# Shaping a nanobody against a family 25 carbohydrate-binding module

A tryptophan on a loop marks this site, beside a stretch of strands that carries an arginine, an aspartate and a lysine. The target is a carbohydrate-binding module family 25 domain-containing protein from Bacillota, possibly just one domain of it, and the binder is a 125-residue nanobody. Every structure and outcome here is predicted by a model, and none is measured in an experiment.

Target sequence: MVFLKSHHGEGDYEPHTGIKAEPISADGKNIKIVYNGLLAKSGADQVLMRAGFGTRNSWNDVYDHHMSRTVRGWESPDLHMNDRQLNFCFKDSAGNWDNNNGENWSYLID

Starting nanobody: QVQLQESGGGLVQAGGSLRLSCAASGHTSSIGDIGWFRQAPGKEREFVGAIDWLGGSTSYADSVKDRFTISRDNAKNTVYLEMNNLKPEDTAVYYCAASRPGAGSVRGISNYAYWGQGTQVTVSS

Co-folded model of the target and the binder:
Amino acid sequence: MVFLKSHHGEGDYEPHTGIKAEPISADGKNIKIVYNGLLAKSGADQVLMRAGFGTRNSWNDVYDHHMSRTVRGWESPDLHMNDRQLNFCFKDSAGNWDNNNGENWSYLID
Amino acid sequence: QVQLQESGGGLVQAGGSLRLSCAASGHTSSIGDIGWFRQAPGKEREFVGAIDWLGGSTSYADSVKDRFTISRDNAKNTVYLEMNNLKPEDTAVYYCAASRPGAGSVRGISNYAYWGQGTQVTVSS
């Protein structure tokens, strides 16, 4: 599954790849990403989320976000949805990537 | 789209140094990594090293480790390949390439969407 979609403001969860997109505001435009995918399962000591807006093949405003280790997994900072589609993947401190076998992930609001 | 232009190639004596430049233009906010590759006559194009455009971390092929250094000038959208203690086996056309932000491993040549034209480096004995 490449796309996660807002469901009446309730976010989405993709358990096969270990991704949860969680709204943290009533309008659904502030979110948190929780990651429990391959890098987490491998015992990574750091996880960065690389994220940008736009389409899957044309990311804009690309940034790396330091993820925080919590009891739920690796959590992003609070993110504001500046556009309708956020695309992202993950990297550890050793240069290993989890990019969903090249497909990445996208979270859509509408 | 991203455009890449290499410069700085030339002829150098063994043991010498060169610095190559890779100038990026266009939609540079969409770059994941900048990689350097080289192709000697009769050989496949091979990975030399790469720099993560955003984070600045670098990686290198074993054959050039400790002799080559990659850096980025943030003000100029330019990546440098500083080559020291050059050997005749370093003779090749050197290419810079850019990947999209979700492309993954920096070592995989197929992960690079944009390519420069190449610059010749010749190391004489």
């Amino acid at each position: 599954m490449v796309f996660l979609k807002s469901h009446h403001g309730e976010g989405d969860y993709e358990p096969h790849t270990g991704i949860k997109a969680e709204p943290i505001s009533a309008d659904g435009k502030n979110i948190k990403i929780v990651y429990n995918g391959l890098l987490a399962k491998s015992g990574a000591d750091q996880v960065l989320m690389r994220a940008g807006f736009g389409t899957r093949n044309s990311w804009n405003d690309v940034y790396d976000h330091h993820m925080s280790r919590t009891v739920r997994g690796w959590e992003s900072p609070d993110l504001h949805m500046n556009d309708r589609q956020l695309n992202f993947c993950f990297k550890d401190s050793a240069g290993n990537w989890d990019n969903n076998n090249g497909e990445n992930w996208s979270y859509l609001i509408d | 789209q991203v455009q890449l232009q290499e410069s700085g190639g030339g002829l150098v004596q063994a043991g010498g140094s060169l610095r190559l430049s890779c100038a990026a233009s266009g939609h540079t906010s969409s770059i994941g990594d900048i990689g350097w590759f080289r192709q000697a006559p009769g050989k496949e194009r091979e990975f030399v090293g790469a720099i993560d455009w955003l984070g600045g971390s670098t990686s290198y092929a074993d054959s050039v480790k400790d002799r080559f250094t990659i850096s980025r000038d943030n003000a100029k959208n330019t990546v440098y390949l500083e080559m020291n203690n050059l050997k005749p086996e370093d003779t090749a056309v050197y290419y810079c390439a850019a990947s999209r932000p979700g492309a993954g491993s920096v070592r995989g040549i197929s992960n690079y969407a944009y390519w420069g034209q190449g610059t010749q480096v010749t190391v004489s004995s």

Numbering runs sequentially along each chain, without an antibody scheme. At the start, the binder's CDR1 meets the target's Trp59, CDR2 lies against its Arg50, Lys91 and residues 62 to 64, and CDR3 reaches its Trp59, Val62, Trp97, Asn99 and Asn104. Each mutant is built on the running best and compared with it.

## 1. S30F

The binder's Ser30, in CDR1, hydrogen-bonds to the backbone of the target's Trp59. Assume S30F is introduced: is binding predicted to drop?

Yes, steeply, and the starting design stays. The mutant has no reliable docked pose, perhaps because a phenyl ring needs more room than this loop leaves.

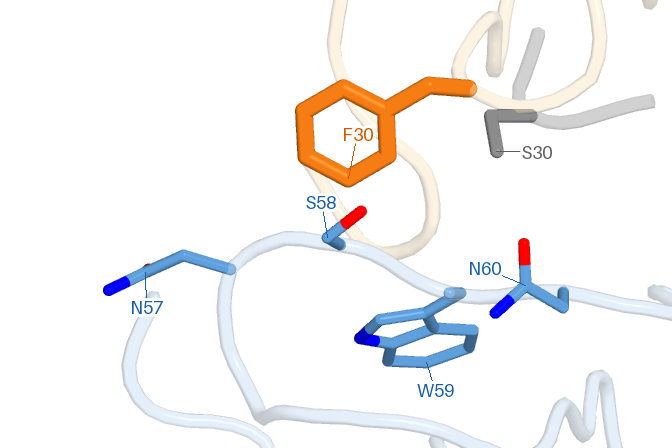
S30F near the target's Ser58, Trp59 and Asn60, with the old side chain gray, the new one orange and target residues blue. Dashes in these pictures mark polar contacts in a single prediction; the text counts only contacts that most of the models share.

## 2. L54N

In CDR2, Leu54 rests against the target's Arg50, Val62, Tyr63 and Asp64. Would swapping the running best for the L54N mutant improve predicted binding?

Yes, and L54N is carried forward. Asn54 hydrogen-bonds to the backbone of the target's Val62. Elsewhere, the binder's Ser29 gains a hydrogen bond to Asn60, while its Asp33 forms a salt bridge and its Pro101 a backbone hydrogen bond with Arg50. An amide probably suits this partly charged strand edge better than a hydrocarbon does.

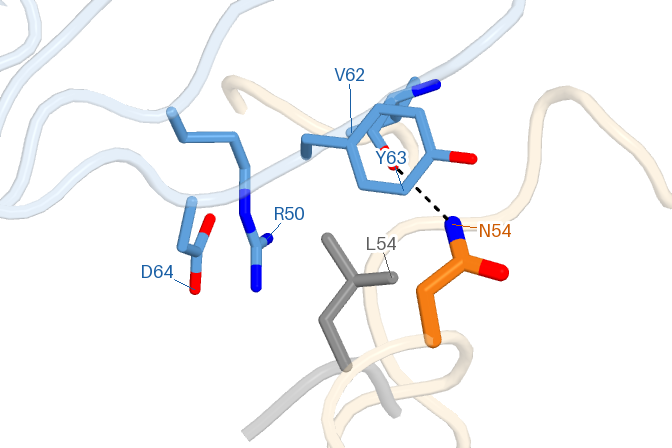
L54N with the target's Arg50, Val62, Tyr63 and Asp64.

## 3. S30Y

Tyrosine keeps a hydroxyl where Ser30 bonds to the target's Trp59 backbone. Would S30Y disrupt binding in the model?

Yes, severely, so it is set aside. No dependable pose emerges. The hydroxyl sits at the far end of a large ring, and bulk again seems the likely obstacle.

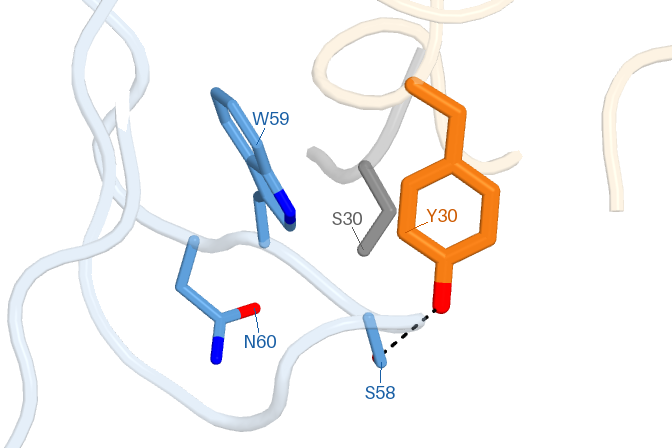
S30Y beside the target's Ser58, Trp59 and Asn60.

## 4. S30L

Leucine offers a nonaromatic replacement for Ser30 and its bond to the target's Trp59. Does S30L leave predicted binding intact?

No, it badly impairs it, and serine stays. Leu30 lies against the target's Ser58 without the hydrogen bond. Even a medium-sized side chain appears too large here.

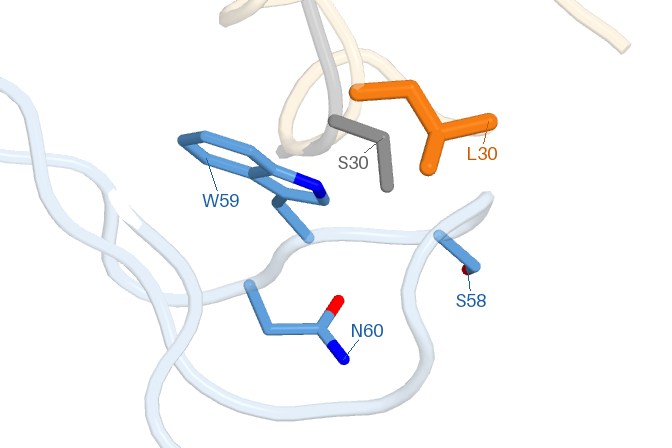
S30L beside the target's Ser58, Trp59 and Asn60.

## 5. S29R

The neighboring Ser29 hydrogen-bonds to the target's Asn60. Suppose it becomes arginine, S29R: is binding expected to fall?

No, it is predicted to stay about level, and the running best is unchanged. Arg29 forms a salt bridge with the target's Asp61, apparently trading one polar contact for another of similar worth.

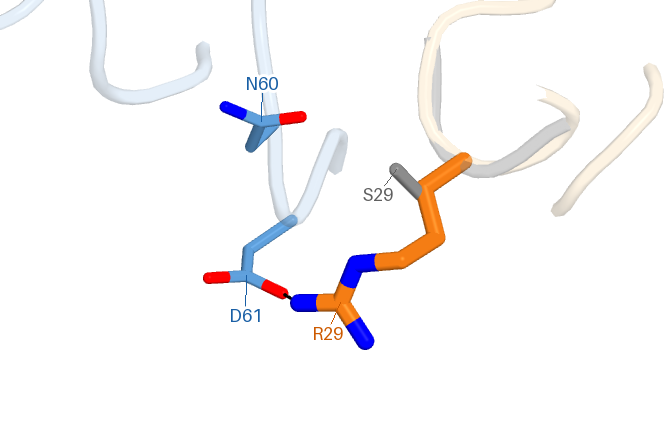
S29R with the target's Asn60 and Asp61.

## 6. P101K

Pro101, in CDR3, nestles against the target's Trp59 and Val62, and its backbone hydrogen-bonds to Arg50. Would moving to P101K improve the modelled binding?

No, it is a major setback and is dropped. The model cannot place the mutant with confidence. Lysine gives up the compact, rigid ring that probably fits this hydrophobic spot, and brings positive charge near Arg50.

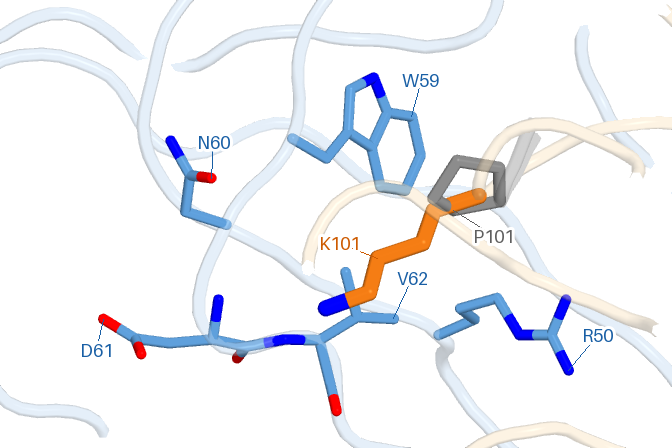
P101K laid onto the earlier design's pose, near the target's Arg50, Trp59 and Val62.

## 7. S105Q

Further along CDR3, Ser105 only grazes the target's Trp97. Would S105Q be predicted to disrupt binding?

Yes, predicted binding weakens, and Ser105 remains. Gln105 does reach the backbone of the target's Gly95 with a hydrogen bond, so the contacts do not explain the loss.

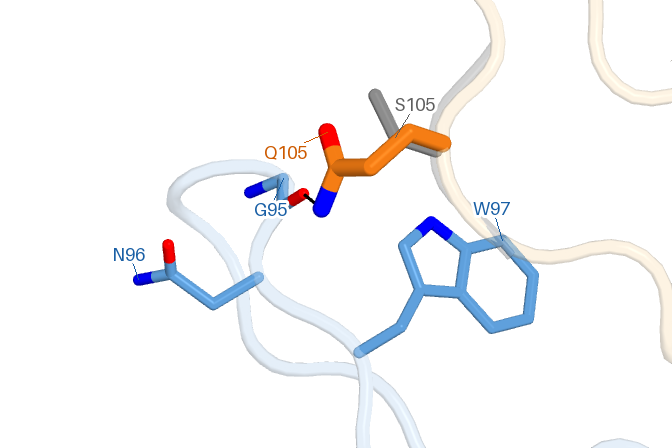
S105Q with the target's Gly95, Asn96 and Trp97.

## 8. D52Q

Asp52, in CDR2, makes salt bridges with the target's Arg50 and Lys91, but also sits near the like-charged Asp64. Does D52Q leave binding intact in the model?

Yes, and it improves it, so D52Q joins L54N in the running best. Gln52 lies against Asp64 and hydrogen-bonds to it. Turning a repulsion into a bond seems to outweigh the lost salt bridges, perhaps because the binder's Asp33 already pairs with Arg50.

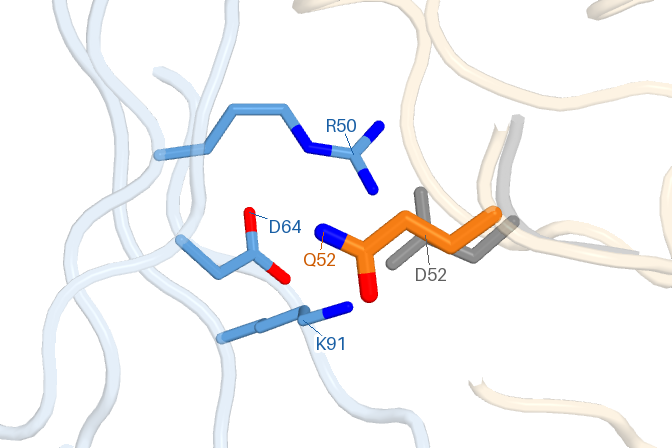
D52Q among the target's Arg50, Asp64 and Lys91.

## 9. P101L

Pro101 touches the target's Trp59, Val62 and Arg50, and leucine would keep the position hydrophobic. Assume P101L is made: is binding predicted to drop?

Yes, sharply, and proline is retained. No convincing pose is found. Hydrophobicity alone seems insufficient, which points to proline's shape or its restraint on the backbone.

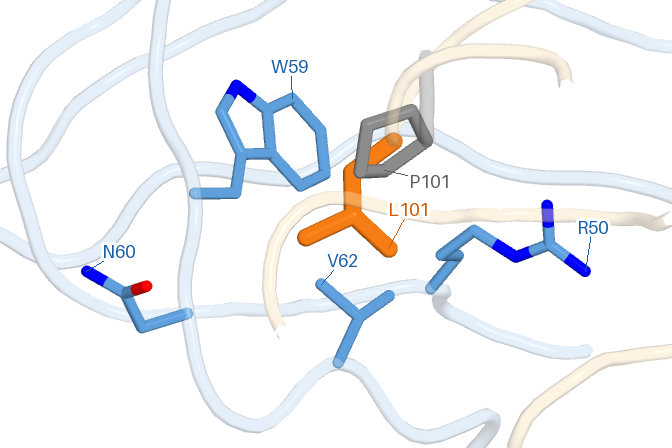
P101L laid onto the earlier design's pose, near the target's Arg50, Trp59 and Val62.

## 10. D33N

Asp33, in CDR1, forms a salt bridge with the target's Arg50. Would exchanging the running best for D33N strengthen predicted binding?

No, it is a large step back, and Asp33 stays. The docking becomes uncertain. Asparagine has nearly the same shape as aspartate, so the missing negative charge is the likely cause.

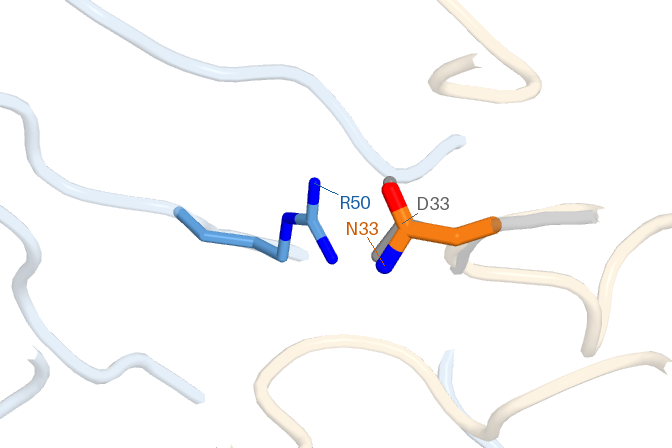
D33N laid onto the earlier design's pose, facing the target's Arg50.

## 11. G102F

The backbone of Gly102, in CDR3, hydrogen-bonds to the target's Asn99 and Asn104. Would G102F disrupt the computed binding?

Yes, drastically, and it is discarded. The mutant finds no trustworthy pose. Glycine lets a backbone approach closely and bend in unusual ways, and a phenyl ring may prevent both.

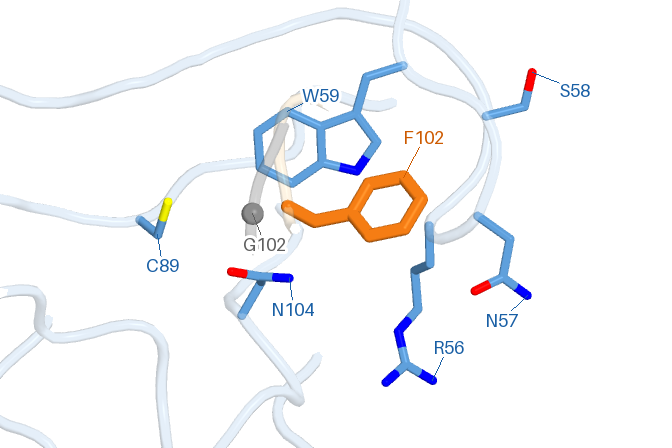
G102F with target residues including Trp59, Cys89 and Asn104.

## 12. S30G

In the current running best, Ser30 only brushes the target's Ser58, Trp59 and Asn60. Does removing its side chain with S30G leave predicted binding intact?

Yes, and it enhances it, so S30G is kept alongside L54N and D52Q. Gly30 makes only slight contact with the target's Trp59 and Val62, but the binder's His27 gains a hydrogen bond to Asn60. A smaller, more flexible residue may let CDR1 settle against the target loop, which fits the losses with all three larger side chains.

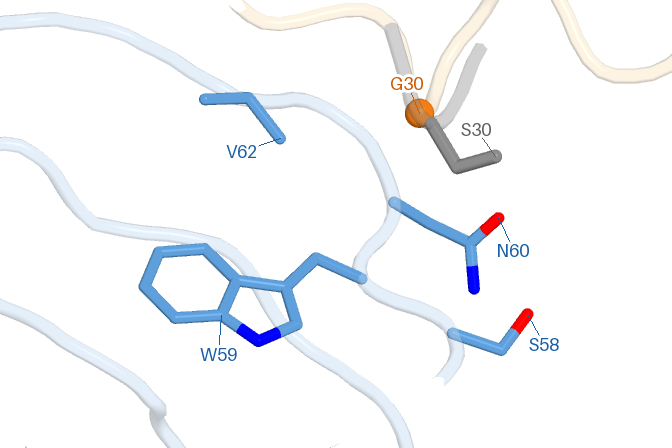
S30G with the target's Ser58, Trp59, Asn60 and Val62.

## 13. G104Y

Gly104, in CDR3, now lies in light contact with the target's Trp97 and Asn99. Suppose G104Y is introduced: is binding expected to decline?

Yes, it is predicted to fall a long way, and glycine stays. Tyr104 makes a backbone hydrogen bond to the target's Trp97, the binder's Ala103 leans on that same tryptophan, and its Ser29 bonds backbone to backbone with Val62. However, Pro101 loses its bond to Arg50 and its packing on Val62. The gains seem to come at the cost of shifting CDR3 off a more valuable contact.

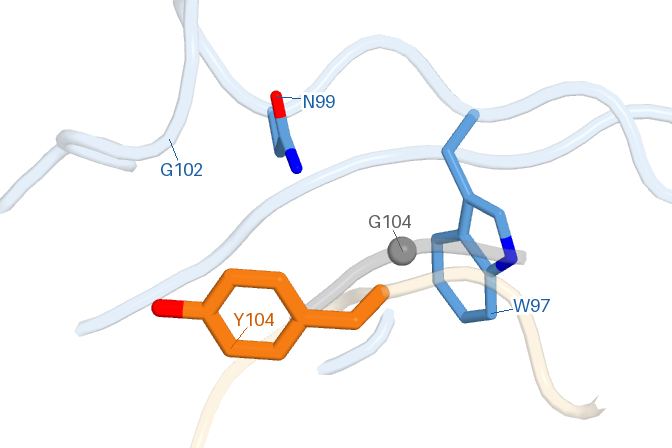
G104Y with the target's Trp97, Asn99 and Gly102.

## 14. P101D

Aspartate would put a negative charge where Pro101 meets the target's Arg50, Trp59 and Val62. Would adopting P101D improve predicted binding?

No, it is a severe setback and is not kept. The pose is again unreliable. Positive, hydrophobic and negative replacements all fare poorly, suggesting that the proline ring itself matters.

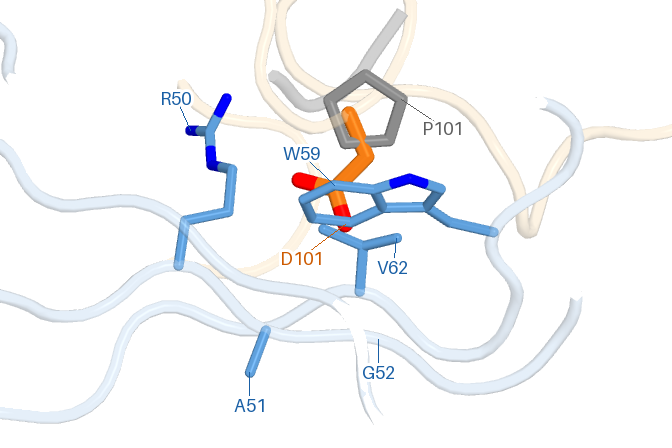
P101D laid onto the earlier design's pose, near the target's Arg50, Trp59 and Val62.

## 15. G32T

Gly32, in CDR1, makes only glancing contact with the target's Arg50. Would G32T disturb binding in the model?

Yes, predicted binding is weaker, and Gly32 remains. Thr32 presses against the target's Arg50 and Val62, while the binder's Pro101 loses its contacts with those same two residues. Threonine probably competes for the space that proline uses.

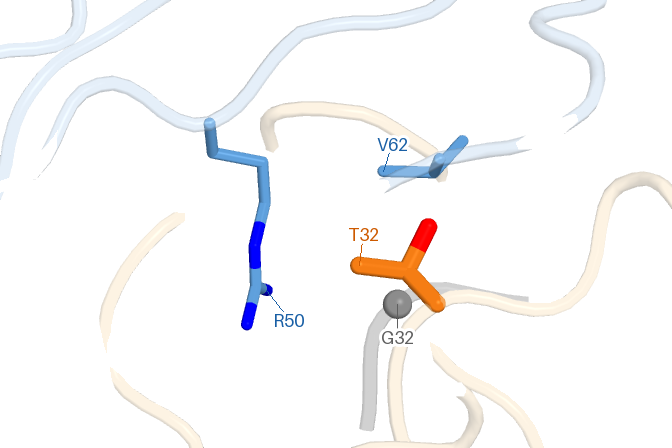
G32T with the target's Arg50 and Val62.

## 16. G104S

Serine is a small addition at Gly104, which skims the target's Trp97 and Asn99. Does G104S leave the modelled binding intact?

No, it greatly impairs it, and the running best stands. Ser104 rests on Trp97, but the binder's Pro101 again loses its hydrogen bond to Arg50. Even a small side chain appears to alter the path of CDR3.

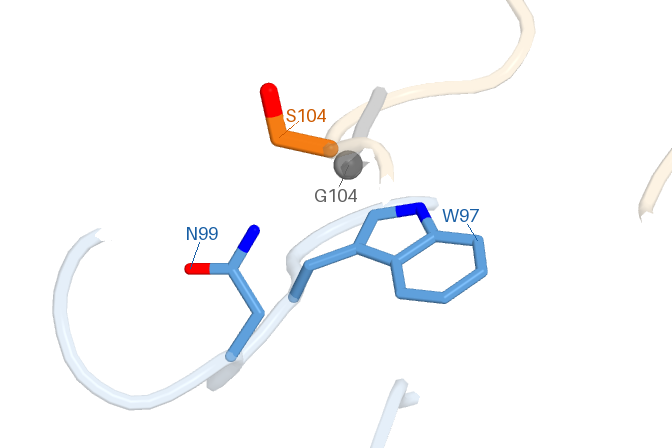
G104S beside the target's Trp97 and Asn99.

## 17. D33N

Asp33 still pairs with the target's Arg50, and the running best now includes S30G. Assume D33N is made in this setting: is binding predicted to drop?

Yes, heavily, so aspartate is retained. As before, no credible pose results, which strengthens the inference that this salt bridge anchors the interface.

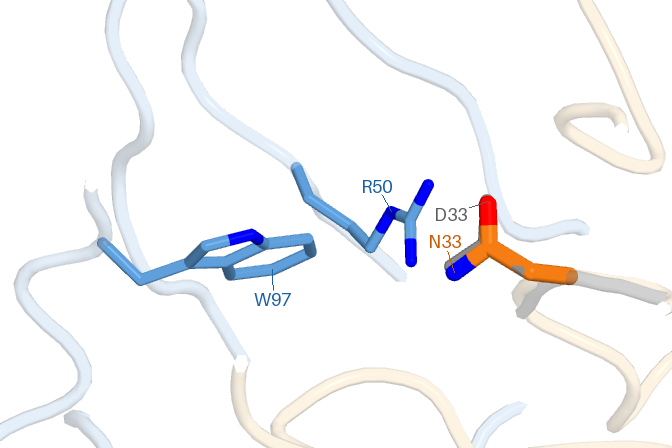
D33N laid onto the earlier design's pose, with the target's Arg50 and Trp97.

## 18. G104P

Proline would stiffen the backbone where Gly104 lightly meets the target's Trp97 and Asn99. Would switching to G104P improve predicted binding?

No, it is a large loss, and Gly104 stays. The model settles on no firm pose. Together with tyrosine and serine, this suggests that the loop needs a conformation or a close fit that glycine best allows.

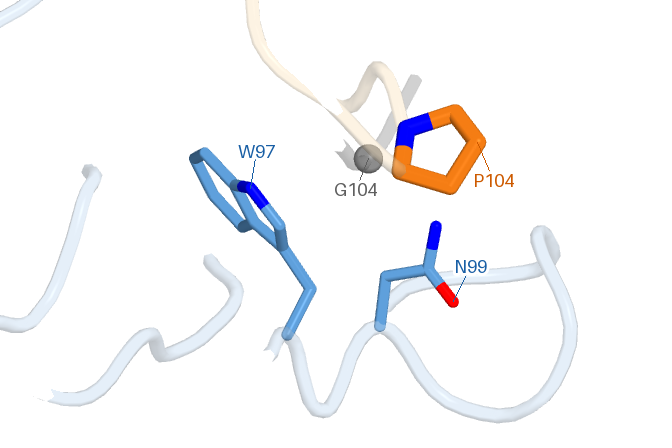
G104P beside the target's Trp97 and Asn99.

## The best design

The overall best carries S30G/D52Q/L54N. It is predicted to bind far better than the starting nanobody, and its interface is modelled with confidence.

Final nanobody: QVQLQESGGGLVQAGGSLRLSCAASGHTSGIGDIGWFRQAPGKEREFVGAIQWNGGSTSYADSVKDRFTISRDNAKNTVYLEMNNLKPEDTAVYYCAASRPGAGSVRGISNYAYWGQGTQVTVSS

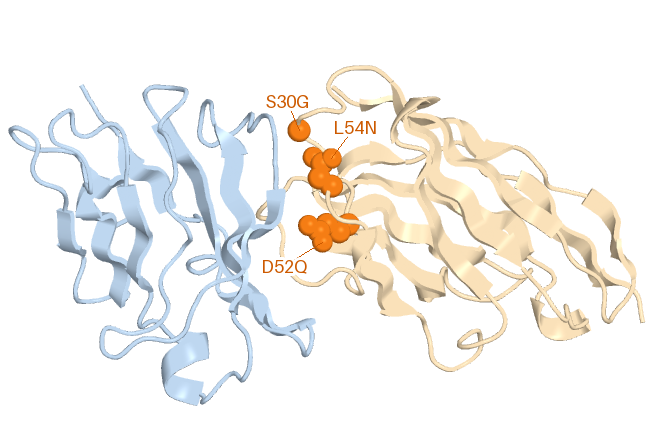
The whole final complex, with the target pale blue, the binder pale orange and the side chains that differ from the start as orange spheres.

## What this target wants

The predictions favor a binder built around the target's Arg50, with a negative charge from Asp33 and a backbone hydrogen bond from Pro101, whose ring also packs on Trp59 and Val62. In CDR2 they favor neutral amides: Gln52 bonds to the target's Asp64, and Asn54 bonds to the Val62 backbone while resting on Tyr63.

Along the target's Ser58 to Asp61 loop, the binder's His27 and Ser29 supply hydrogen bonds, with arginine also tolerated at 29. In CDR3, the backbones of Gly102 and Ala103 engage the target's Asn99, and Gly102 also reaches Asn104. Glycine is preferred over every alternative tried at binder positions 30, 32, 102 and 104.

The predictions argue against bulk at those glycines, lengthening Ser105 to glutamine, neutralizing Asp33, or placing an acid at binder position 52 beside the target's Asp64. They also argue against replacing Pro101, or adding any contact that pulls it away from Arg50 and Val62.